The target is bis(5'-nucleosyl)-tetraphosphatase (asymmetrical), an animal enzyme that cleaves diadenosine tetraphosphate.

Target sequence: MAVRACGLIVFRLLANCVPPKDNIEYLLLQTSYGKHHWTPPKGHVDPGEDDLTTALRETQEEAGLTAEHLRVIDGFVQQLRYEVQGKPKEVLYWLAELRDPETELTLSDEHQDYRWARLEDACSLAQYKDMQDTLRAAHQYLETWKHKQ

The starting design is a 93-residue minibinder: QQQEEGGGGGDGEHDRIVEARLRQLRAAIRELQELTDDDDDHELAFYLLKRFRRQARENGDIRIVERAFLIILARLLEMVEEAREEQEEEQQQ

Predicted structure:
């Protein structure tokens, strides 16, 4: 019944930020169709595929970032449930660091633009409250994780 | 932006067929875009396109690729027909 998708909140750490503690940017992709929404990379689960593998595969297909570009952050997964036109939807998001913050993306024709955005700008682009809550949860998690590194 | 070189160097006919099939799938997707703005319909349509591309890349046997194409095209065309019916119903309402 519910269509399941899996995605990856990709972030990068900037070296020369002011203030230094505001150094996290999130990747958002803009769809080339519909209302041109901004979300992290995500997509549908293939038959028999586990959820994290799906998230990594979709990130590679939509943004050109392979598993070698990324560091999946242990201990974070966020589930979003919502309805679109009466149909229930479910998206699971993991969290991953882009190891080299200057890595270039390669978009597919499913997306027309991308941005690296700090939290408040990312939430403004995302617009949907559930996605905004998810980005804020990831950010809060990363503030703790970042200090242990 | 750097892509892998194309498929194997001697597979020009395979690549030509795959590209033609991709154009057909993209045409169906464009038709869907003209009929509906439903994000879920478009997410599914692009998922199907990507799935075809993976199957074509993973299979050198063109018969397998053509079978995958027919299955995926049929699903896209069903989506297009459903969108047409919904548009026609709205215009009559």
């Amino acid at each position: 019944m519910a269509v399941r998708a899996c995605g990856l909140i990709v972030f990068r750490l900037l070296a020369n930020c002011v203030p230094p503690k505001d150094n996290i940017e999130y990747l958002l992709l803009q769809t080339s169709y519909g209302k041109h929404h901004w979300t992290p990379p995500k997509g549908h689960v293939d038959p028999g595929e586990d959820d994290l593998t799906t998230a990594l595969r979709e990130t590679q297909e939509e943004a050109g970032l392979t598993a070698e570009h990324l560091r999946v952050i242990d201990g974070f997964v966020q589930q979003l449930r919502y309805e679109v036109q009466g149909k229930p939807k479910e998206v699971l998001y993991w969290l991953a660091e882009l190891r080299d913050p200057e890595t270039e993306l390669t978009l597919s024709d499913e997306h027309q633009d991308y941005r690296w955005a700090r939290l408040e700008d990312a939430c403004s682009l995302a617009q949907y409250k559930d996605m905004q809550d998810t980005l804020r949860a990831a950010h809060q998690y990363l503030e703790t994780w970042k200090h242990k590194q | 932006q750097q892509q892998e070189e194309g498929g194997g160097g001697g597979d020009g006919e395979h690549d030509r067929i795959v590209e033609a099939r991709l154009r057909q799938l993209r045409a169906a997707i464009r038709e869907l875009q003209e009929l509906t703005d439903d994000d879920d319909d478009h997410e599914l349509a692009f998922y199907l396109l990507k799935r075809f591309r993976r199957q074509a890349r993973e299979n050198g046997d063109i018969r397998i690729v053509e079978r995958a194409f027919l299955i995926i095209l049929a699903r896209l065309l069903e989506m297009v027909e459903e969108a047409r019916e919904e548009q026609e119903e709205e215009q009559q309402q």

The site on the target spans loops carrying Tyr33, Lys35, Asp46, Asp109 and Glu110, strands carrying Lys42, His44 and Lys89, and a helical stretch with Arg57, Glu58, Glu61 and Glu62. All structures here are modeled, so every effect on binding is a prediction rather than a measurement. Each step mutates the running best binder, initially the starting design, and is compared with it.

Step 1. Do Asp40 to Leu and Arg54 to Ile reduce the binder's affinity?

Prediction: Yes, sharply. Both sit in the binder's second helix, where Asp40 forms a salt bridge with the target's Lys89, and Arg54 with its Asp46 and Glu61. Hydrophobic replacements cannot pair with these charges, and no reliable bound structure emerges.

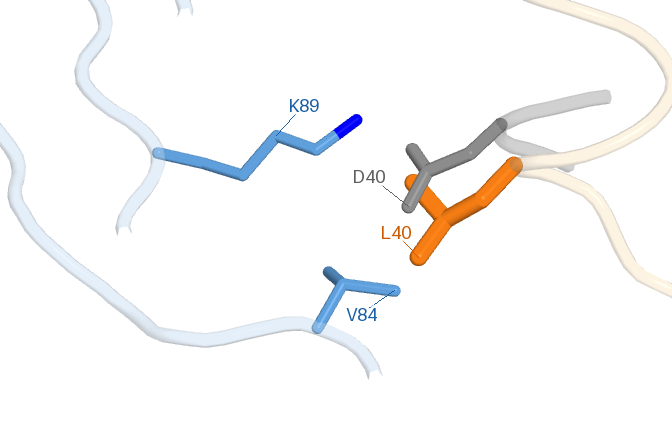
Asp40 to Leu near the target's Val84 and Lys89, with the old side chain gray, the new one orange and target residues blue. Only one of the repeated predictions is pictured each time, with dashes for its possible hydrogen bonds; the text goes by what most predictions agree on, which may be fewer bonds.

Step 2. True or false: with Leu49 to Tyr and Arg54 to Ala, the binder no longer binds as well as the running best.

Prediction: True, it binds far less well. Ala54 only grazes the target's Asp46, and Tyr49, also in the second helix, loses leucine's faint contact with Asp109. The binder's Arg53 picks up the target's Glu61, but Tyr47 drops its hydrogen bond to Asp46.

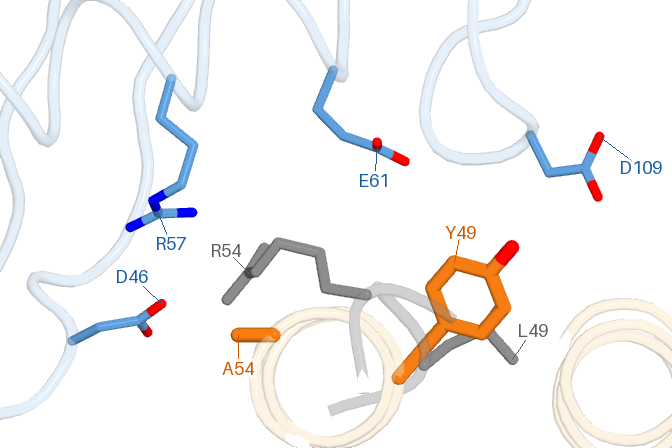
Arg54 to Ala and Leu49 to Tyr, with the target's Asp46, Arg57, Glu61 and Asp109.

Step 3. What do Asp38 to Glu and Arg54 to Gly do to binding?

Prediction: Decline. Loop position 38 brushes the target's Gln85 either way. Glycine gives up arginine's salt bridges and tends to loosen helices, making it the likelier cause.

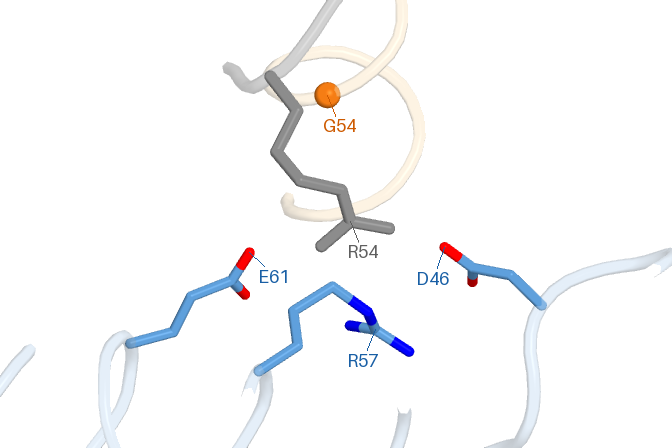
Arg54 to Gly, with the target's Asp46, Arg57 and Glu61.

Step 4. Good or bad for binding: Gln1 to His and Phe46 to Val?

Prediction: Bad. Position 1, at the binder's tip, makes no lasting contact. Phe46, in the second helix, lies against the target's Tyr33, Asp109 and Glu110, and the smaller valine no longer reaches Asp109. The binder's Lys50 also cedes its Glu110 salt bridge to Arg53.

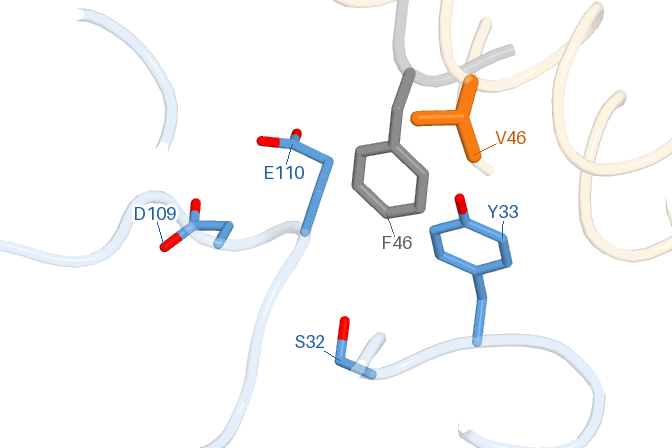
Phe46 to Val, with the target's Tyr33, Asp109 and Glu110.

Step 5. Do Gln1 to Arg and Glu43 to His lower affinity?

Prediction: Yes, greatly, and the complex cannot be modeled convincingly. Glu43, in the second helix, rests on the target's Tyr33 and pairs with its Lys42. Histidine lacks the negative charge, which probably matters more than the mutation at the tip.

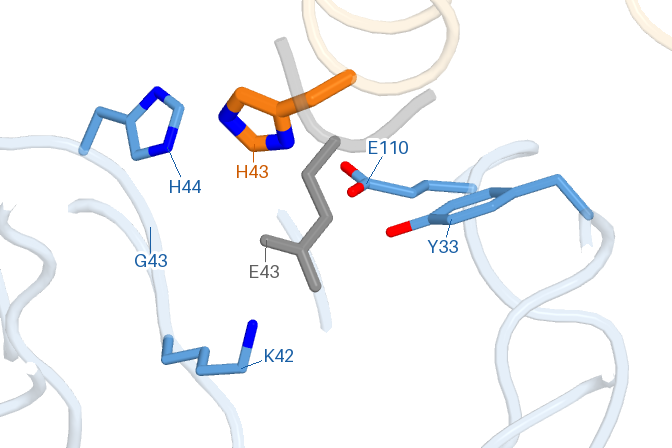
Glu43 to His, with the target's Tyr33, Lys42 and His44.

Step 6. True or false: Asp39 to Tyr and Arg54 to Lys leave the binder binding less well.

Prediction: True, much less well, with no dependable placement. Asp39, early in the second helix, skims the target's loop around Gly34 and Lys35, where tyrosine may be too bulky. Lysine keeps the charge at 54 but lacks arginine's broad, forked tip. Either could be responsible.

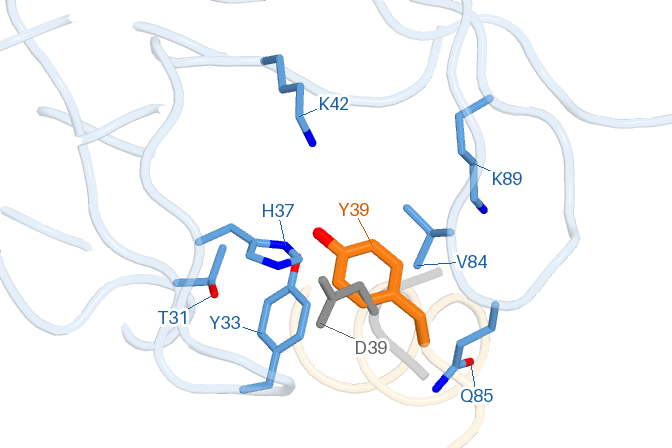
Asp39 to Tyr, with target residues including Tyr33, His37 and Lys42.

Step 7. What verdict describes the binding consequence of Asp40 to Asn and Phe46 to Lys?

Prediction: Decline, and a steep one. Asparagine removes the charge facing the target's Lys89, while lysine replaces the ring against its Tyr33 with a flexible, charged chain. No trustworthy complex remains to separate these effects.

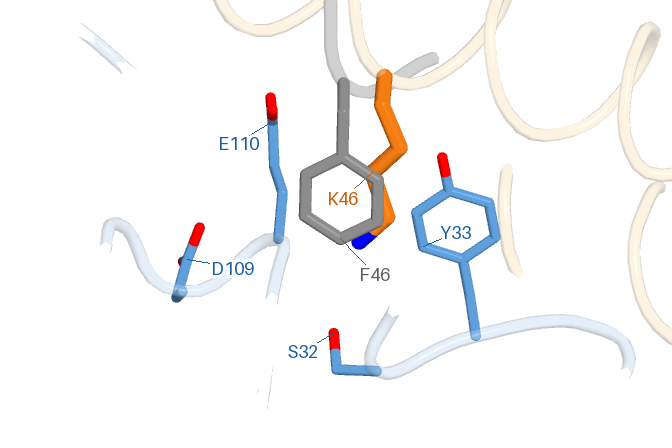
Phe46 to Lys, with the target's Tyr33, Asp109 and Glu110.

Step 8. Are Glu4 to Gln and His42 to Gly good or bad for binding?

Prediction: Good. Position 4, in the opening loop, stays clear of the target. In the second helix, Gly42 retains only a trace of histidine's contact with the target's Tyr33, but the binder's loop residue Asp37 now settles against Gly34 and Lys35, forming a salt bridge with the lysine. Removing bulk may let that loop approach, though neither mutation is tested alone. Both carry forward into the new running best.

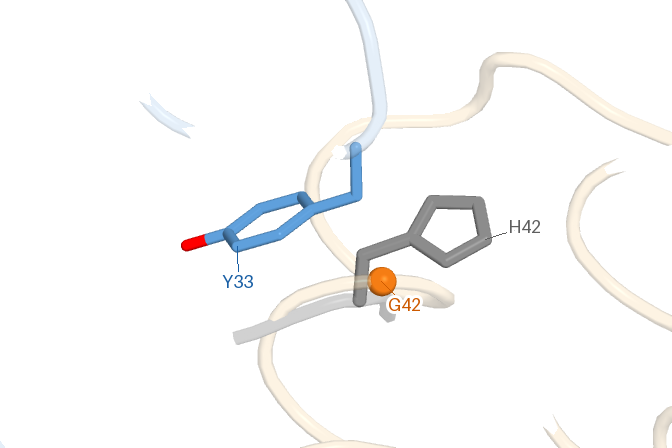
His42 to Gly beside the target's Tyr33.

Step 9. Do Asp37 to Thr and Arg51 to Lys weaken binding?

Prediction: Yes, by a lot. Uncharged threonine forfeits the salt bridge to the target's Lys35 and only skims that loop. In the second helix, Lys51 loses arginine's light contact with the target's Asp46 and Pro47.

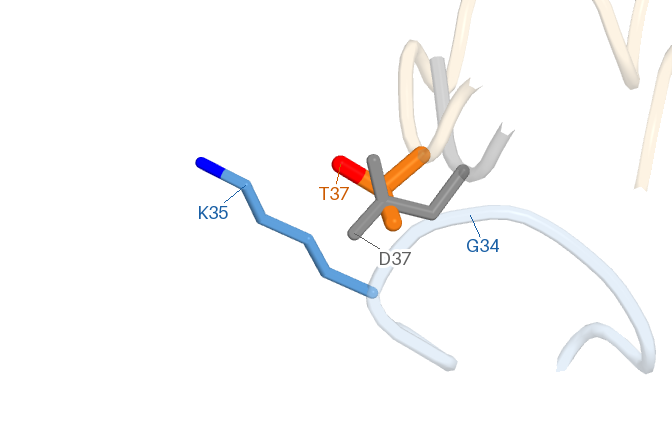
Asp37 to Thr, with the target's Gly34 and Lys35.

Step 10. True or false: with Phe46 to Val and Arg54 to Trp, binding falls short of the running best.

Prediction: True, far short, and the binder's placement is uncertain. Valine shrinks the surface offered to the target's Tyr33, and tryptophan cannot form salt bridges with its Asp46 and Glu61. The drop exceeds step 4's, suggesting that tryptophan adds to the damage.

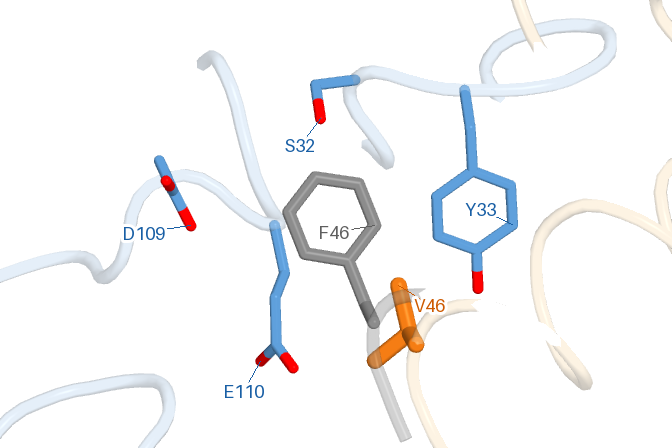
Phe46 to Val, with the target's Ser32, Tyr33, Asp109 and Glu110.

Step 11. How do Arg26 to His and Leu49 to Glu affect binding?

Prediction: Decline. Arg26 reaches from the first helix to a salt bridge with the target's Asp109, which the shorter, mostly neutral histidine merely grazes. Glu49 makes no lasting contact and may be repelled by that same aspartate.

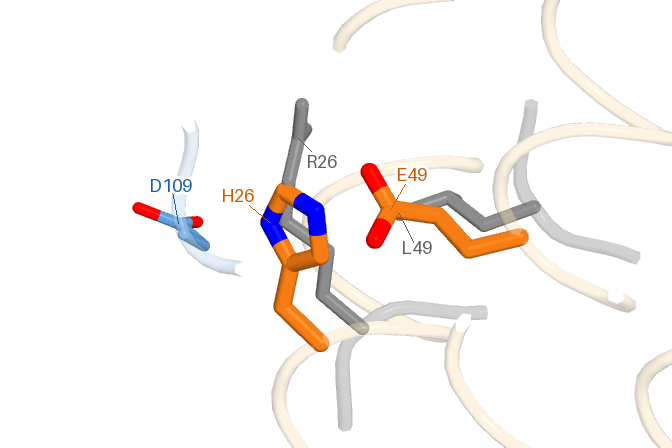
Arg26 to His and Leu49 to Glu, with the target's Asp109.

Step 12. Good or bad for binding: Asp37 to Ser and Glu43 to Tyr?

Prediction: Bad. Tyr43 preserves glutamate's contacts with the target's Tyr33 and His44, including a hydrogen bond to the latter, but loses the salt bridge to Lys42. Ser37 loses the one to Lys35. Charge seems to matter on this side of the site.

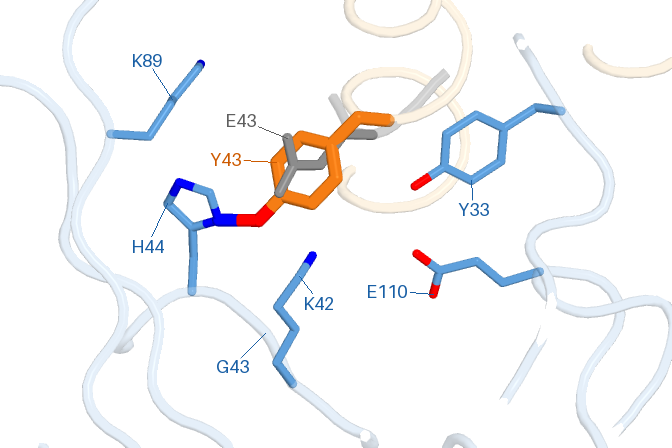
Glu43 to Tyr, with the target's Tyr33, Lys42 and His44.

Step 13. Do Asp40 to His and Tyr47 to Phe reduce affinity?

Prediction: No, they leave it about the same, and neither is kept. Phe47, in the second helix, rests on the target's His44 just as tyrosine does. His40 loses the salt bridge to the target's Lys89, and the binder's Arg54 loses the one to Glu61. The contacts do not explain why this costs so little.

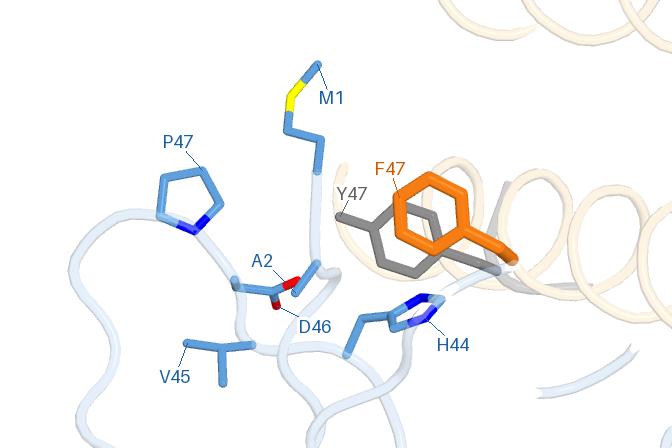
Tyr47 to Phe, with the target's His44, Asp46 and Pro47.

Step 14. True or false: with Asp38 to Ser and Asp40 to Glu, the binder no longer matches the running best in affinity.

Prediction: False; it binds better now. Glu40 keeps the salt bridge to the target's Lys89 and, being one carbon longer, also leans on Val84. Ser38 only brushes the target's Gly34 and Gln85. The added reach is a plausible reason, though the credit may be shared. Both mutations join the running best.

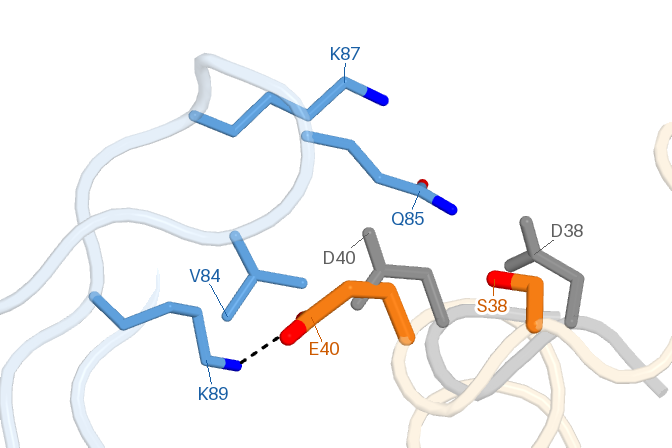
Asp40 to Glu and Asp38 to Ser, with the target's Val84, Gln85 and Lys89.

Step 15. Which word sums up the effect of Gln33 to Met and Leu35 to Ala on binding?

Prediction: Decline. Both lie in the first helix. Met33 sits closer against the target's Tyr33 than glutamine does, and position 35 makes no lasting target contact, so the interface offers no explanation. Losing leucine might weaken the binder's own fold.

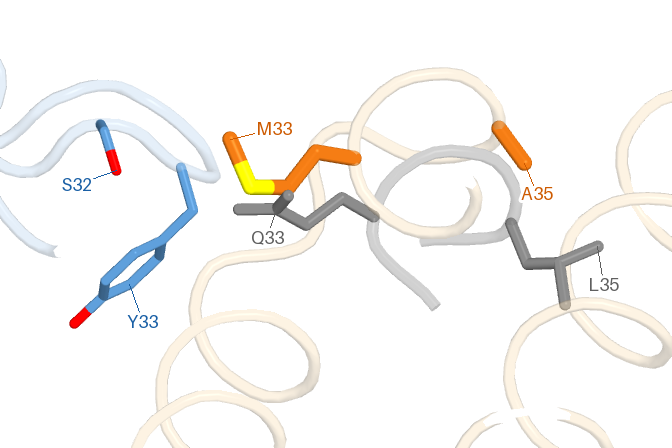
Gln33 to Met and Leu35 to Ala, with the target's Ser32 and Tyr33.

Step 16. Good or bad for binding: Gln1 to Asn and Gln2 to Leu?

Prediction: Neither good nor bad. These residues at the binder's tip stay away from the target before and after, and the running best stands.

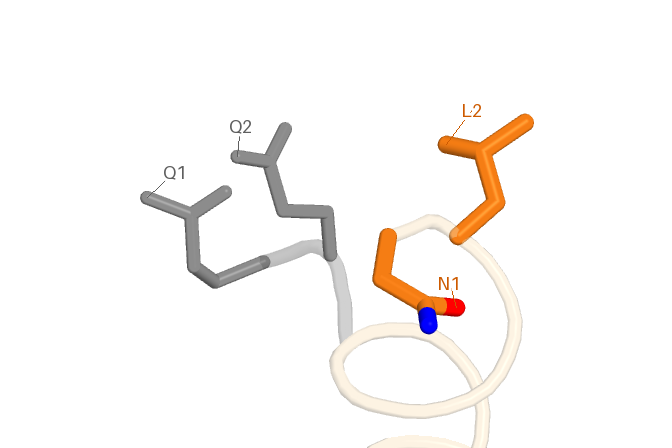
Gln1 to Asn and Gln2 to Leu, with the old binder laid onto the new pose and no target residue near enough to draw.

The best design overall comes from step 14 and carries Glu4 to Gln, Asp38 to Ser, Asp40 to Glu and His42 to Gly. It is predicted to bind far better than the start, with a confidently modeled interface.

Final sequence: QQQQEGGGGGDGEHDRIVEARLRQLRAAIRELQELTDSDEDGELAFYLLKRFRRQARENGDIRIVERAFLIILARLLEMVEEAREEQEEEQQQ

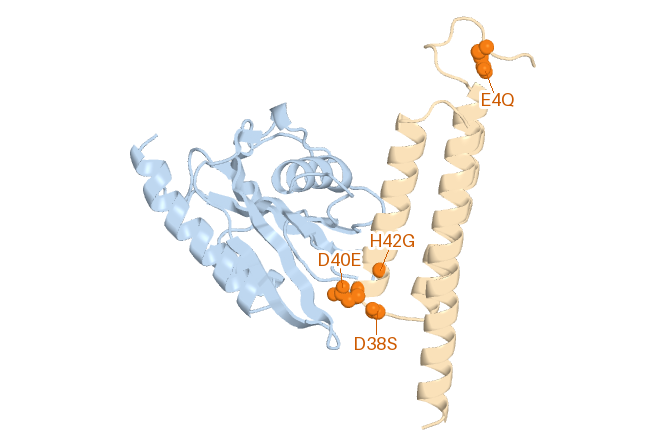
The final complex, with the target pale blue, the binder pale orange and side chains that differ from the start as orange spheres.

So what does this target want? The predictions favor matching its charges, mostly along the binder's second helix. Acidic target residues call for positive partners: Arg26 for Asp109, Arg54 for Asp46 and Glu61, and Lys50, never mutated here, for Glu58, Glu62 and Glu110. The target's lysines call for acids: Asp37 for Lys35, Glu43 for Lys42 and Lys89, and Glu40 for Lys89, although histidine is tolerated at 40 in one pairing. The binder's Asp39 adds hydrogen bonds to the target's His37 and the backbone of Lys35.

Between the charges, the models favor aromatic rings, with Phe46 against the target's Tyr33 and Tyr47, or perhaps phenylalanine, against its His44. Small residues suit binder positions 38 and 42.

They argue against shrinking Phe46, neutralizing Asp37 or Glu43, and replacing Arg26 or Arg54. Every variant lacking Arg54 is predicted to bind worse, even the one with lysine. Since the mutations always come in pairs, these patterns are firmer than the verdict on any single residue.